# A nanobody against ribosomal protein bS6, swap by swap

The starting design was a nanobody (VHH) that lay with its CDR3 along a strand of small ribosomal subunit protein bS6 from Candidatus Gottesmanbacteria, while also covering a neighbouring helix.

Target sequence: MRTYELMLIVRPEVSFTEKSAEEMIHTFVGAGEARVTSVTVWGKRPLAYPINKLTEGFYVVATLTSPALRSSDLEARAASDTNIVRFLLTLKA

Starting nanobody: QVQLAESGGGLVQAGGSLRLSCAASGRTFSTGFMGWFRQAPGKERDFVAGIRWSDGKTYYADSVKGRFTITRDNYKNTLYLQMDSLKPEDTAVYYCKGVFHDGPVPFYELVWGQGTLVTVSS

A model of the two together, with the target as the first chain:
Amino acid sequence: MRTYELMLIVRPEVSFTEKSAEEMIHTFVGAGEARVTSVTVWGKRPLAYPINKLTEGFYVVATLTSPALRSSDLEARAASDTNIVRFLLTLKA
Amino acid sequence: QVQLAESGGGLVQAGGSLRLSCAASGRTFSTGFMGWFRQAPGKERDFVAGIRWSDGKTYYADSVKGRFTITRDNYKNTLYLQMDSLKPEDTAVYYCKGVFHDGPVPFYELVWGQGTLVTVSS
């Protein structure tokens, strides 16, 4: 089992509670062996650079455990989403 | 920053055809996925068709299967949507969407174009 960190940046007009952020993370990660162990809402924050003319995003950070998970496994989920503007998946030691 | 530019929208009679293009430009990211969405007035933005860039696998919404054909040009990072047998209910703003990543850093950007209007008259 490996530990991953997933950061999602969502359109700033989307508003989340911790519960709805958890639901979004579960939907994005999908069915399978990946398990969400924590979700933290960081809230609205500036982007390091504009994306689609947005200067802010809504940040959600999750910790996941999985036998194997690649950023490319999340591409199909990203393809069908309409709210996420950026994501980053990082393997933790 | 990757930018997407749509073209090819316009007015067409029912039963007619249009071909949409979407060119990706700007900072070079690897392409993971490109696709088309559409938004009719008062409706949510709906998936139309897409291509996974790694293997060229195509995906279609049920409402357009058999009428629309998605294709790509890998060398130009350009996506095409051939729309045949158009119906008034196909009237919408069509948006190109791309899923891009920086090769050595595992982050993804989800980028939308500005949209191109397709109007199908009865």

Every verdict on binding here rests on scoring predicted structures, with nothing measured. Residues are numbered sequentially along each chain, not by an antibody scheme.

In CDR3, Y108 and L110 paired their backbones with the target's F87 and V85, and their side chains lay between that strand and the helix. The binder's K97 hydrogen-bonded to the target backbone at A78, A79 and D81, where the helix ended. Nearby, framework residues F37 and W112 met the target's T82.

## Aromatic residues along the helix

The first candidate carried H101->W in CDR3, where the histidine had only grazed the target's E75. It underperformed the starting design in silico. No reliable binding geometry emerged, and so faint an original contact does not explain the loss.

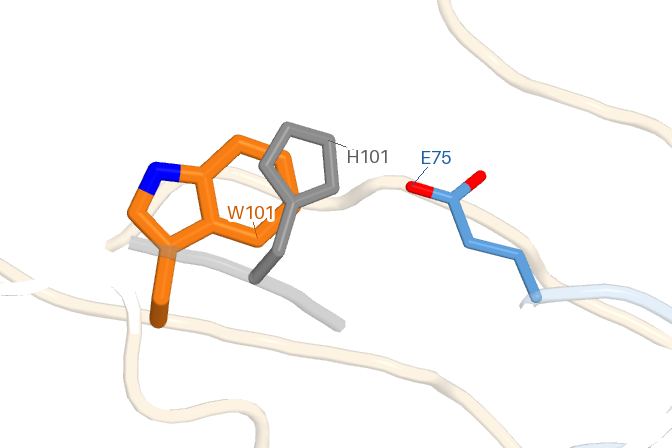
H101->W near the target's E75, with the old side chain in gray, the new one in orange and target residues in blue. Each close-up shows one of several predicted models, with close polar atoms joined by dashes; the text goes by what most predictions agree on, which may be fewer bonds.

In CDR1, F33->V replaced a ring that rested against the target's A79. This swap was predicted to destabilize the complex, and the nanobody could not be placed with confidence. Alanine projects very little from a helix, so valine may have been too short to reach it.

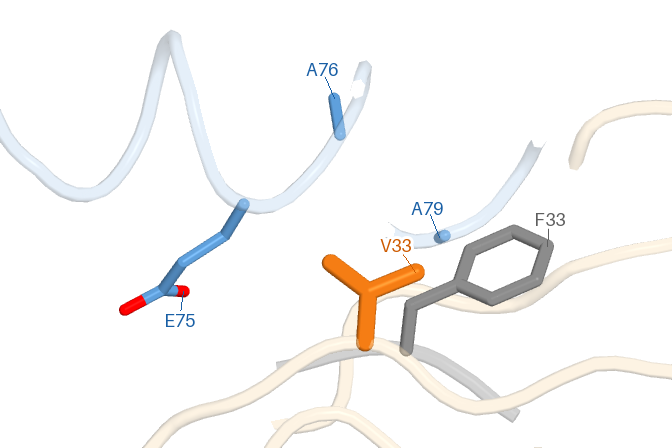
F33->V beside the target's E75, A76 and A79.

Y108->F removed the hydroxyl from a CDR3 tyrosine that lay against the target's S71, E75 and F87 and hydrogen-bonded to E75. The candidate underperformed the incumbent, still the starting design, in silico. Its contacts were uncertain, but the likely cost was the bond to E75, which a phenylalanine side chain cannot donate.

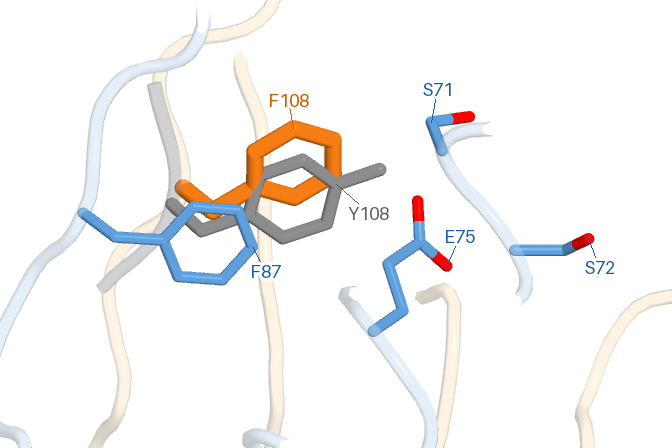
Y108->F among the target's S71, S72, E75 and F87.

## The pocket between helix and strand

The binder's L110 sat in a hydrophobic pocket formed by the target's A78, I84, V85 and F87, and L110->W put the largest side chain there. The prediction was a less stable complex. There was no dependable pose to inspect, though an indole may simply have exceeded the available space.

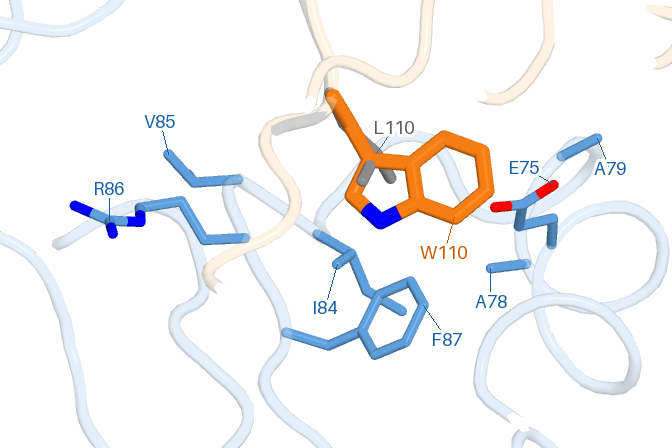
L110->W with target residues including A78, I84, V85 and F87.

Next came L110->P, at the same leucine, whose backbone was paired with the target's V85. It too underperformed in silico, leaving no trustworthy placement. Proline lacks an amide hydrogen and restricts the backbone, so it probably suited neither the strand pairing nor the pocket.

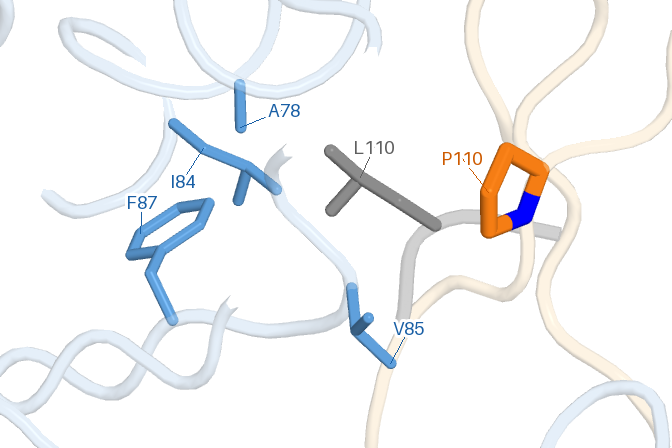
L110->P facing the target's A78, I84, V85 and F87.

L110->F offered a single aromatic ring to the pocket where leucine had met the target's A78 and F87. The swap was predicted to destabilize the complex. Its geometry remained unresolved, but the result suggested that hydrophobicity was not enough and that a flat, rigid ring fitted poorly.

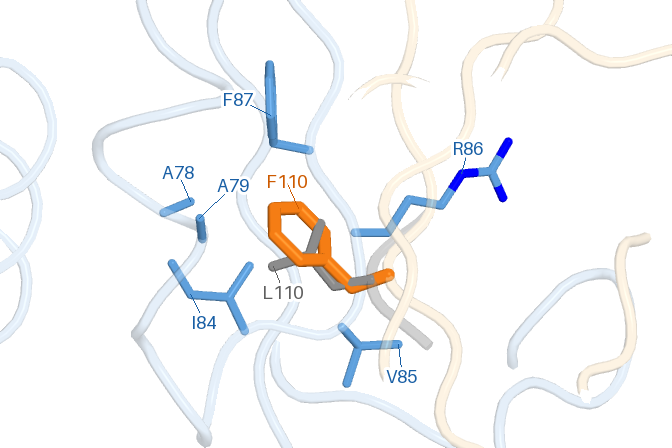
L110->F with the target's A78, A79 and I84 through F87.

With L110->T, a smaller, partly polar residue replaced the leucine between the target's A78 and I84. This candidate fell behind the incumbent in silico and gave no convincing pose. Threonine would probably have underfilled the pocket while bringing a hydroxyl into nonpolar surroundings.

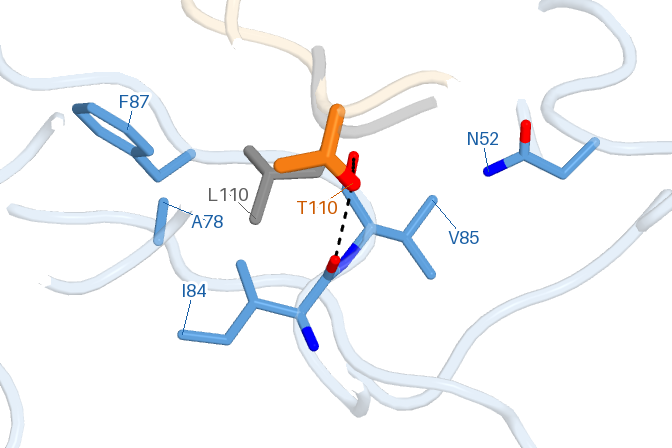
L110->T near the target's N52, A78, I84, V85 and F87.

L110->I kept the volume of the leucine in that pocket but moved its branch point. Predicted stability was essentially unchanged, so the starting design remained the incumbent. Isoleucine retained the pocket contacts and the pairing with V85, and added a backbone hydrogen bond to the target's N52, while the binder's F37 lost contact with the target's S80. The pocket apparently accepted a leucine-sized aliphatic group with either branching pattern.

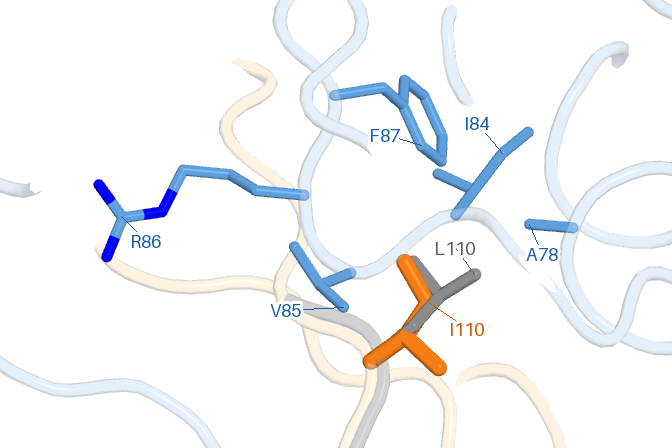
L110->I beside the target's A78 and I84 through F87.

## CDR3 along the strand and loop

P106->G replaced a rigid CDR3 residue that leaned on the target's L88. The candidate outperformed the starting design in silico and became the incumbent. Glycine hardly reached L88, so direct contact did not account for the gain. Its unusual backbone freedom may have let CDR3 settle with less strain.

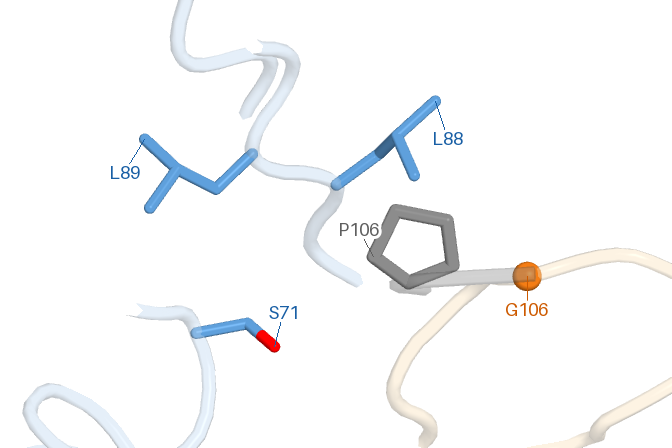
P106->G near the target's S71, L88 and L89.

On that background, E109->D shortened an acidic CDR3 side chain by one methylene. The glutamate had touched and hydrogen-bonded to the target's Y49, although its salt bridge to the target's R86, seen at the start, was absent in the incumbent. The swap was predicted to stabilize the complex greatly and was carried forward.

Aspartate kept the Y49 interactions, formed the R86 salt bridge and also met the target's I51. Its neighbours gained contacts with the same target loop: the binder's F107 with A48 and Y49, and its V111 with I51. The shorter side chain plausibly let this stretch of CDR3 draw closer while still pairing its charge.

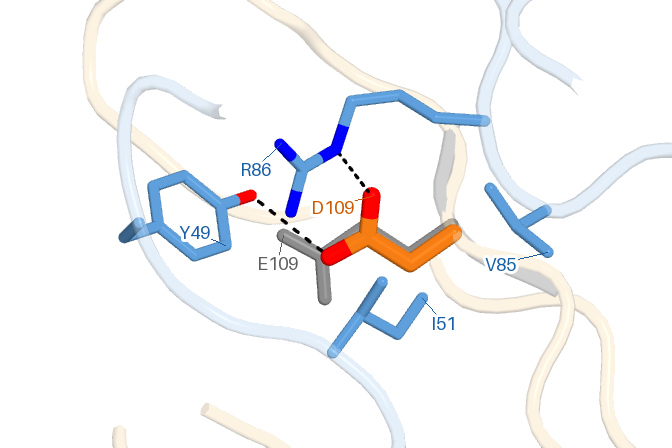
E109->D among the target's Y49, I51, V85 and R86.

G106->N put a polar side chain where the binder's glycine had only skimmed the target's L88. In silico it underperformed the incumbent, and glycine stayed. Asparagine made scarcely any contact with L88 either. Elsewhere, the binder's F107 lost the target's A48, although its F33 gained contacts with E75 and A76 on the helix and its L110 gained a backbone hydrogen bond to the target's N52. That redistribution suggested that position 106 acted through loop shape, and that added contacts need not mean a better fit.

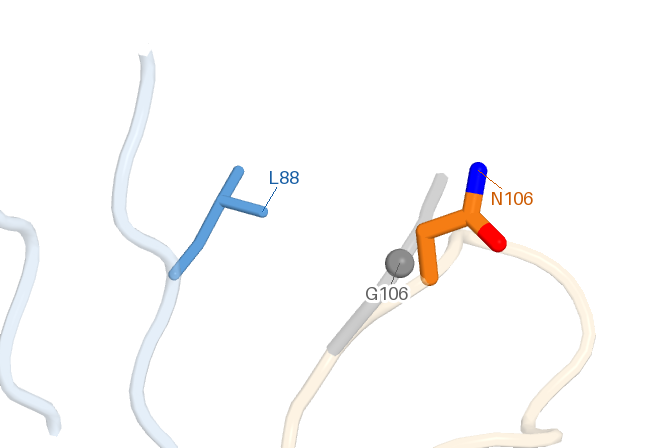
G106->N next to the target's L88.

## CDR2 and the helix-facing surface

K57->S removed a positive charge from a CDR2 position that had no consistent contact with the target. It made no appreciable difference in silico and was not kept. Serine did not engage the target either, as might be expected away from the interface.

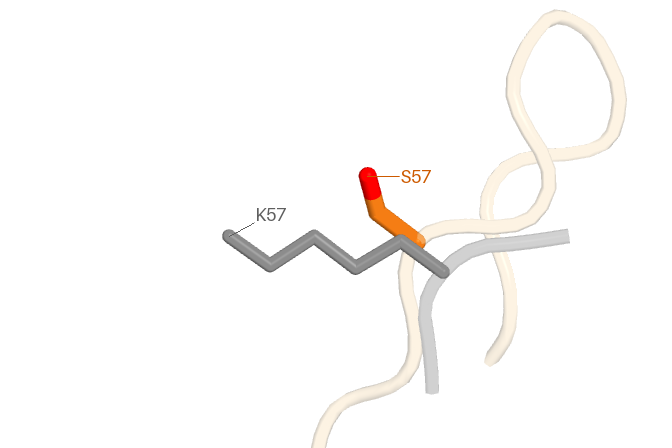
K57->S, with no target residue close enough to be drawn.

Back in CDR3, L110->G deleted the side chain lying against the target's A78, I84, V85 and F87. The swap was predicted to destabilize the complex severely. No credible pose was found, but an empty pocket and a looser backbone were both plausible causes.

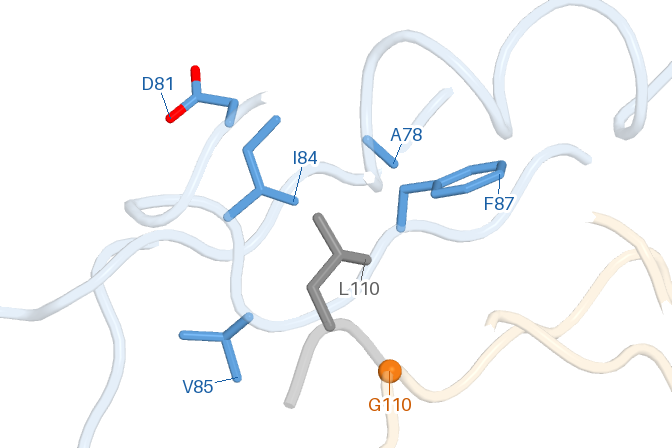
L110->G with the target's A78, D81, I84, V85 and F87.

G32->T added a side chain in CDR1, where glycine had just brushed the target's E75. This candidate outperformed the incumbent in silico and took its place, with G106 and D109 retained. Threonine now rested against E75. A small polar residue probably suited this charged spot because it could fill a gap without adding much hydrophobic surface.

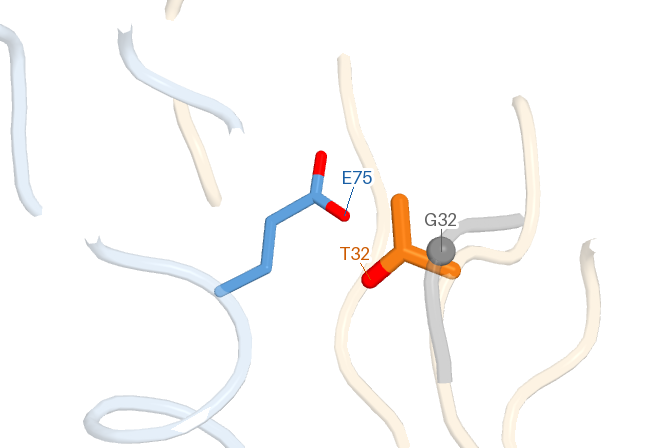
G32->T beside the target's E75.

L110->G was then tried on the incumbent carrying T32, whose leucine still contacted the target's A78, I84, V85 and F87. It underperformed by a wide margin in silico. This time the pose could be read: glycine kept the backbone pairing with V85 and made a backbone hydrogen bond to the target's N52, but the pocket packing was gone. The binder's F107 also lost the target's A48 and Y49, and its Y108 lost the hydrogen bond to E75. New contacts from the binder's K97 and V99 to the target's A79 did not compensate. The leucine side chain therefore seemed to help hold its CDR3 neighbours in place.

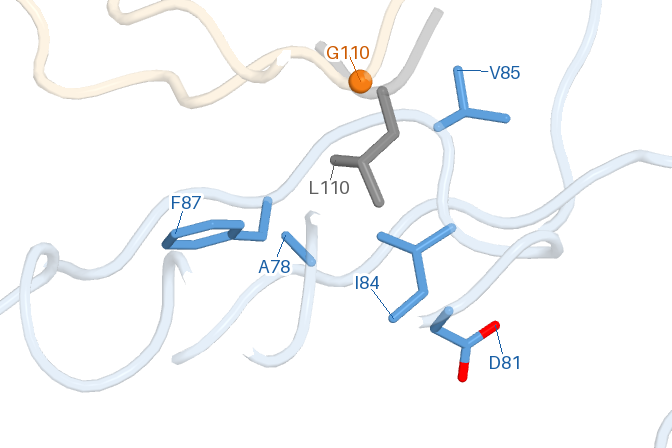
L110->G near the target's A78, D81, I84, V85 and F87.

V99->D introduced a charge at a CDR3 valine that sat against the target's A78. A large destabilization was predicted, and the swap was discarded. The binding geometry was uncertain, but a carboxylate there would probably have shed water without finding a partner, and the target's nearby E75 may have repelled it.

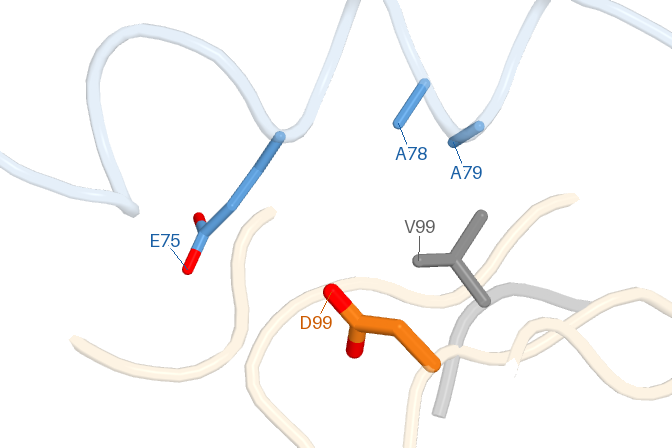
V99->D facing the target's E75, A78 and A79.

## The interface as a whole

The best design combined G32->T, P106->G and E109->D. It far outperformed the starting nanobody in silico, and its interface was predicted with confidence.

Final nanobody: QVQLAESGGGLVQAGGSLRLSCAASGRTFSTTFMGWFRQAPGKERDFVAGIRWSDGKTYYADSVKGRFTITRDNYKNTLYLQMDSLKPEDTAVYYCKGVFHDGPVGFYDLVWGQGTLVTVSS

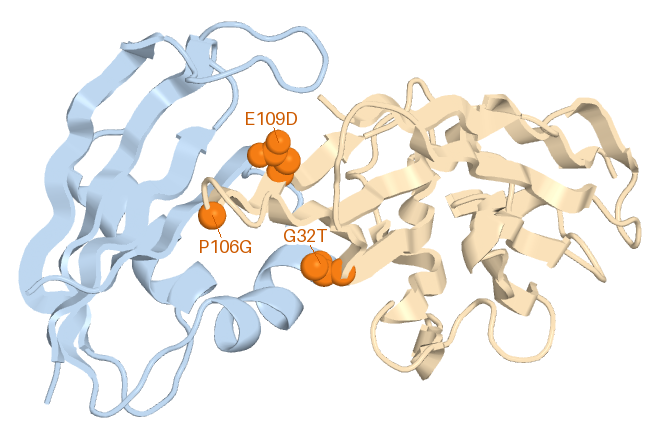
The final complex, with the target in pale blue, the binder in pale orange and side chains that differ from the start as orange spheres.

The predictions favored a CDR3 paired with the target strand and anchored by leucine or isoleucine at binder position 110. Beside that anchor, they preferred tyrosine at 108, with its hydroxyl available to the target's E75, and the shorter acid, aspartate, at 109, facing the target's Y49, I51 and R86. Glycine did best of the residues tried at 106. Along the helix, the favored binder residues were a small threonine at 32, an aromatic phenylalanine at 33 and a nonpolar valine at 99. The binder's F37, K97, F107 and W112 also made up the modelled interface, but they were never varied, so their preferences remained untested.

The swaps to avoid, by these predictions, were those that put an aromatic ring, proline, threonine or glycine at 110, shrank 33 to valine, removed the hydroxyl at 108, put tryptophan at 101 or placed an acid at 99.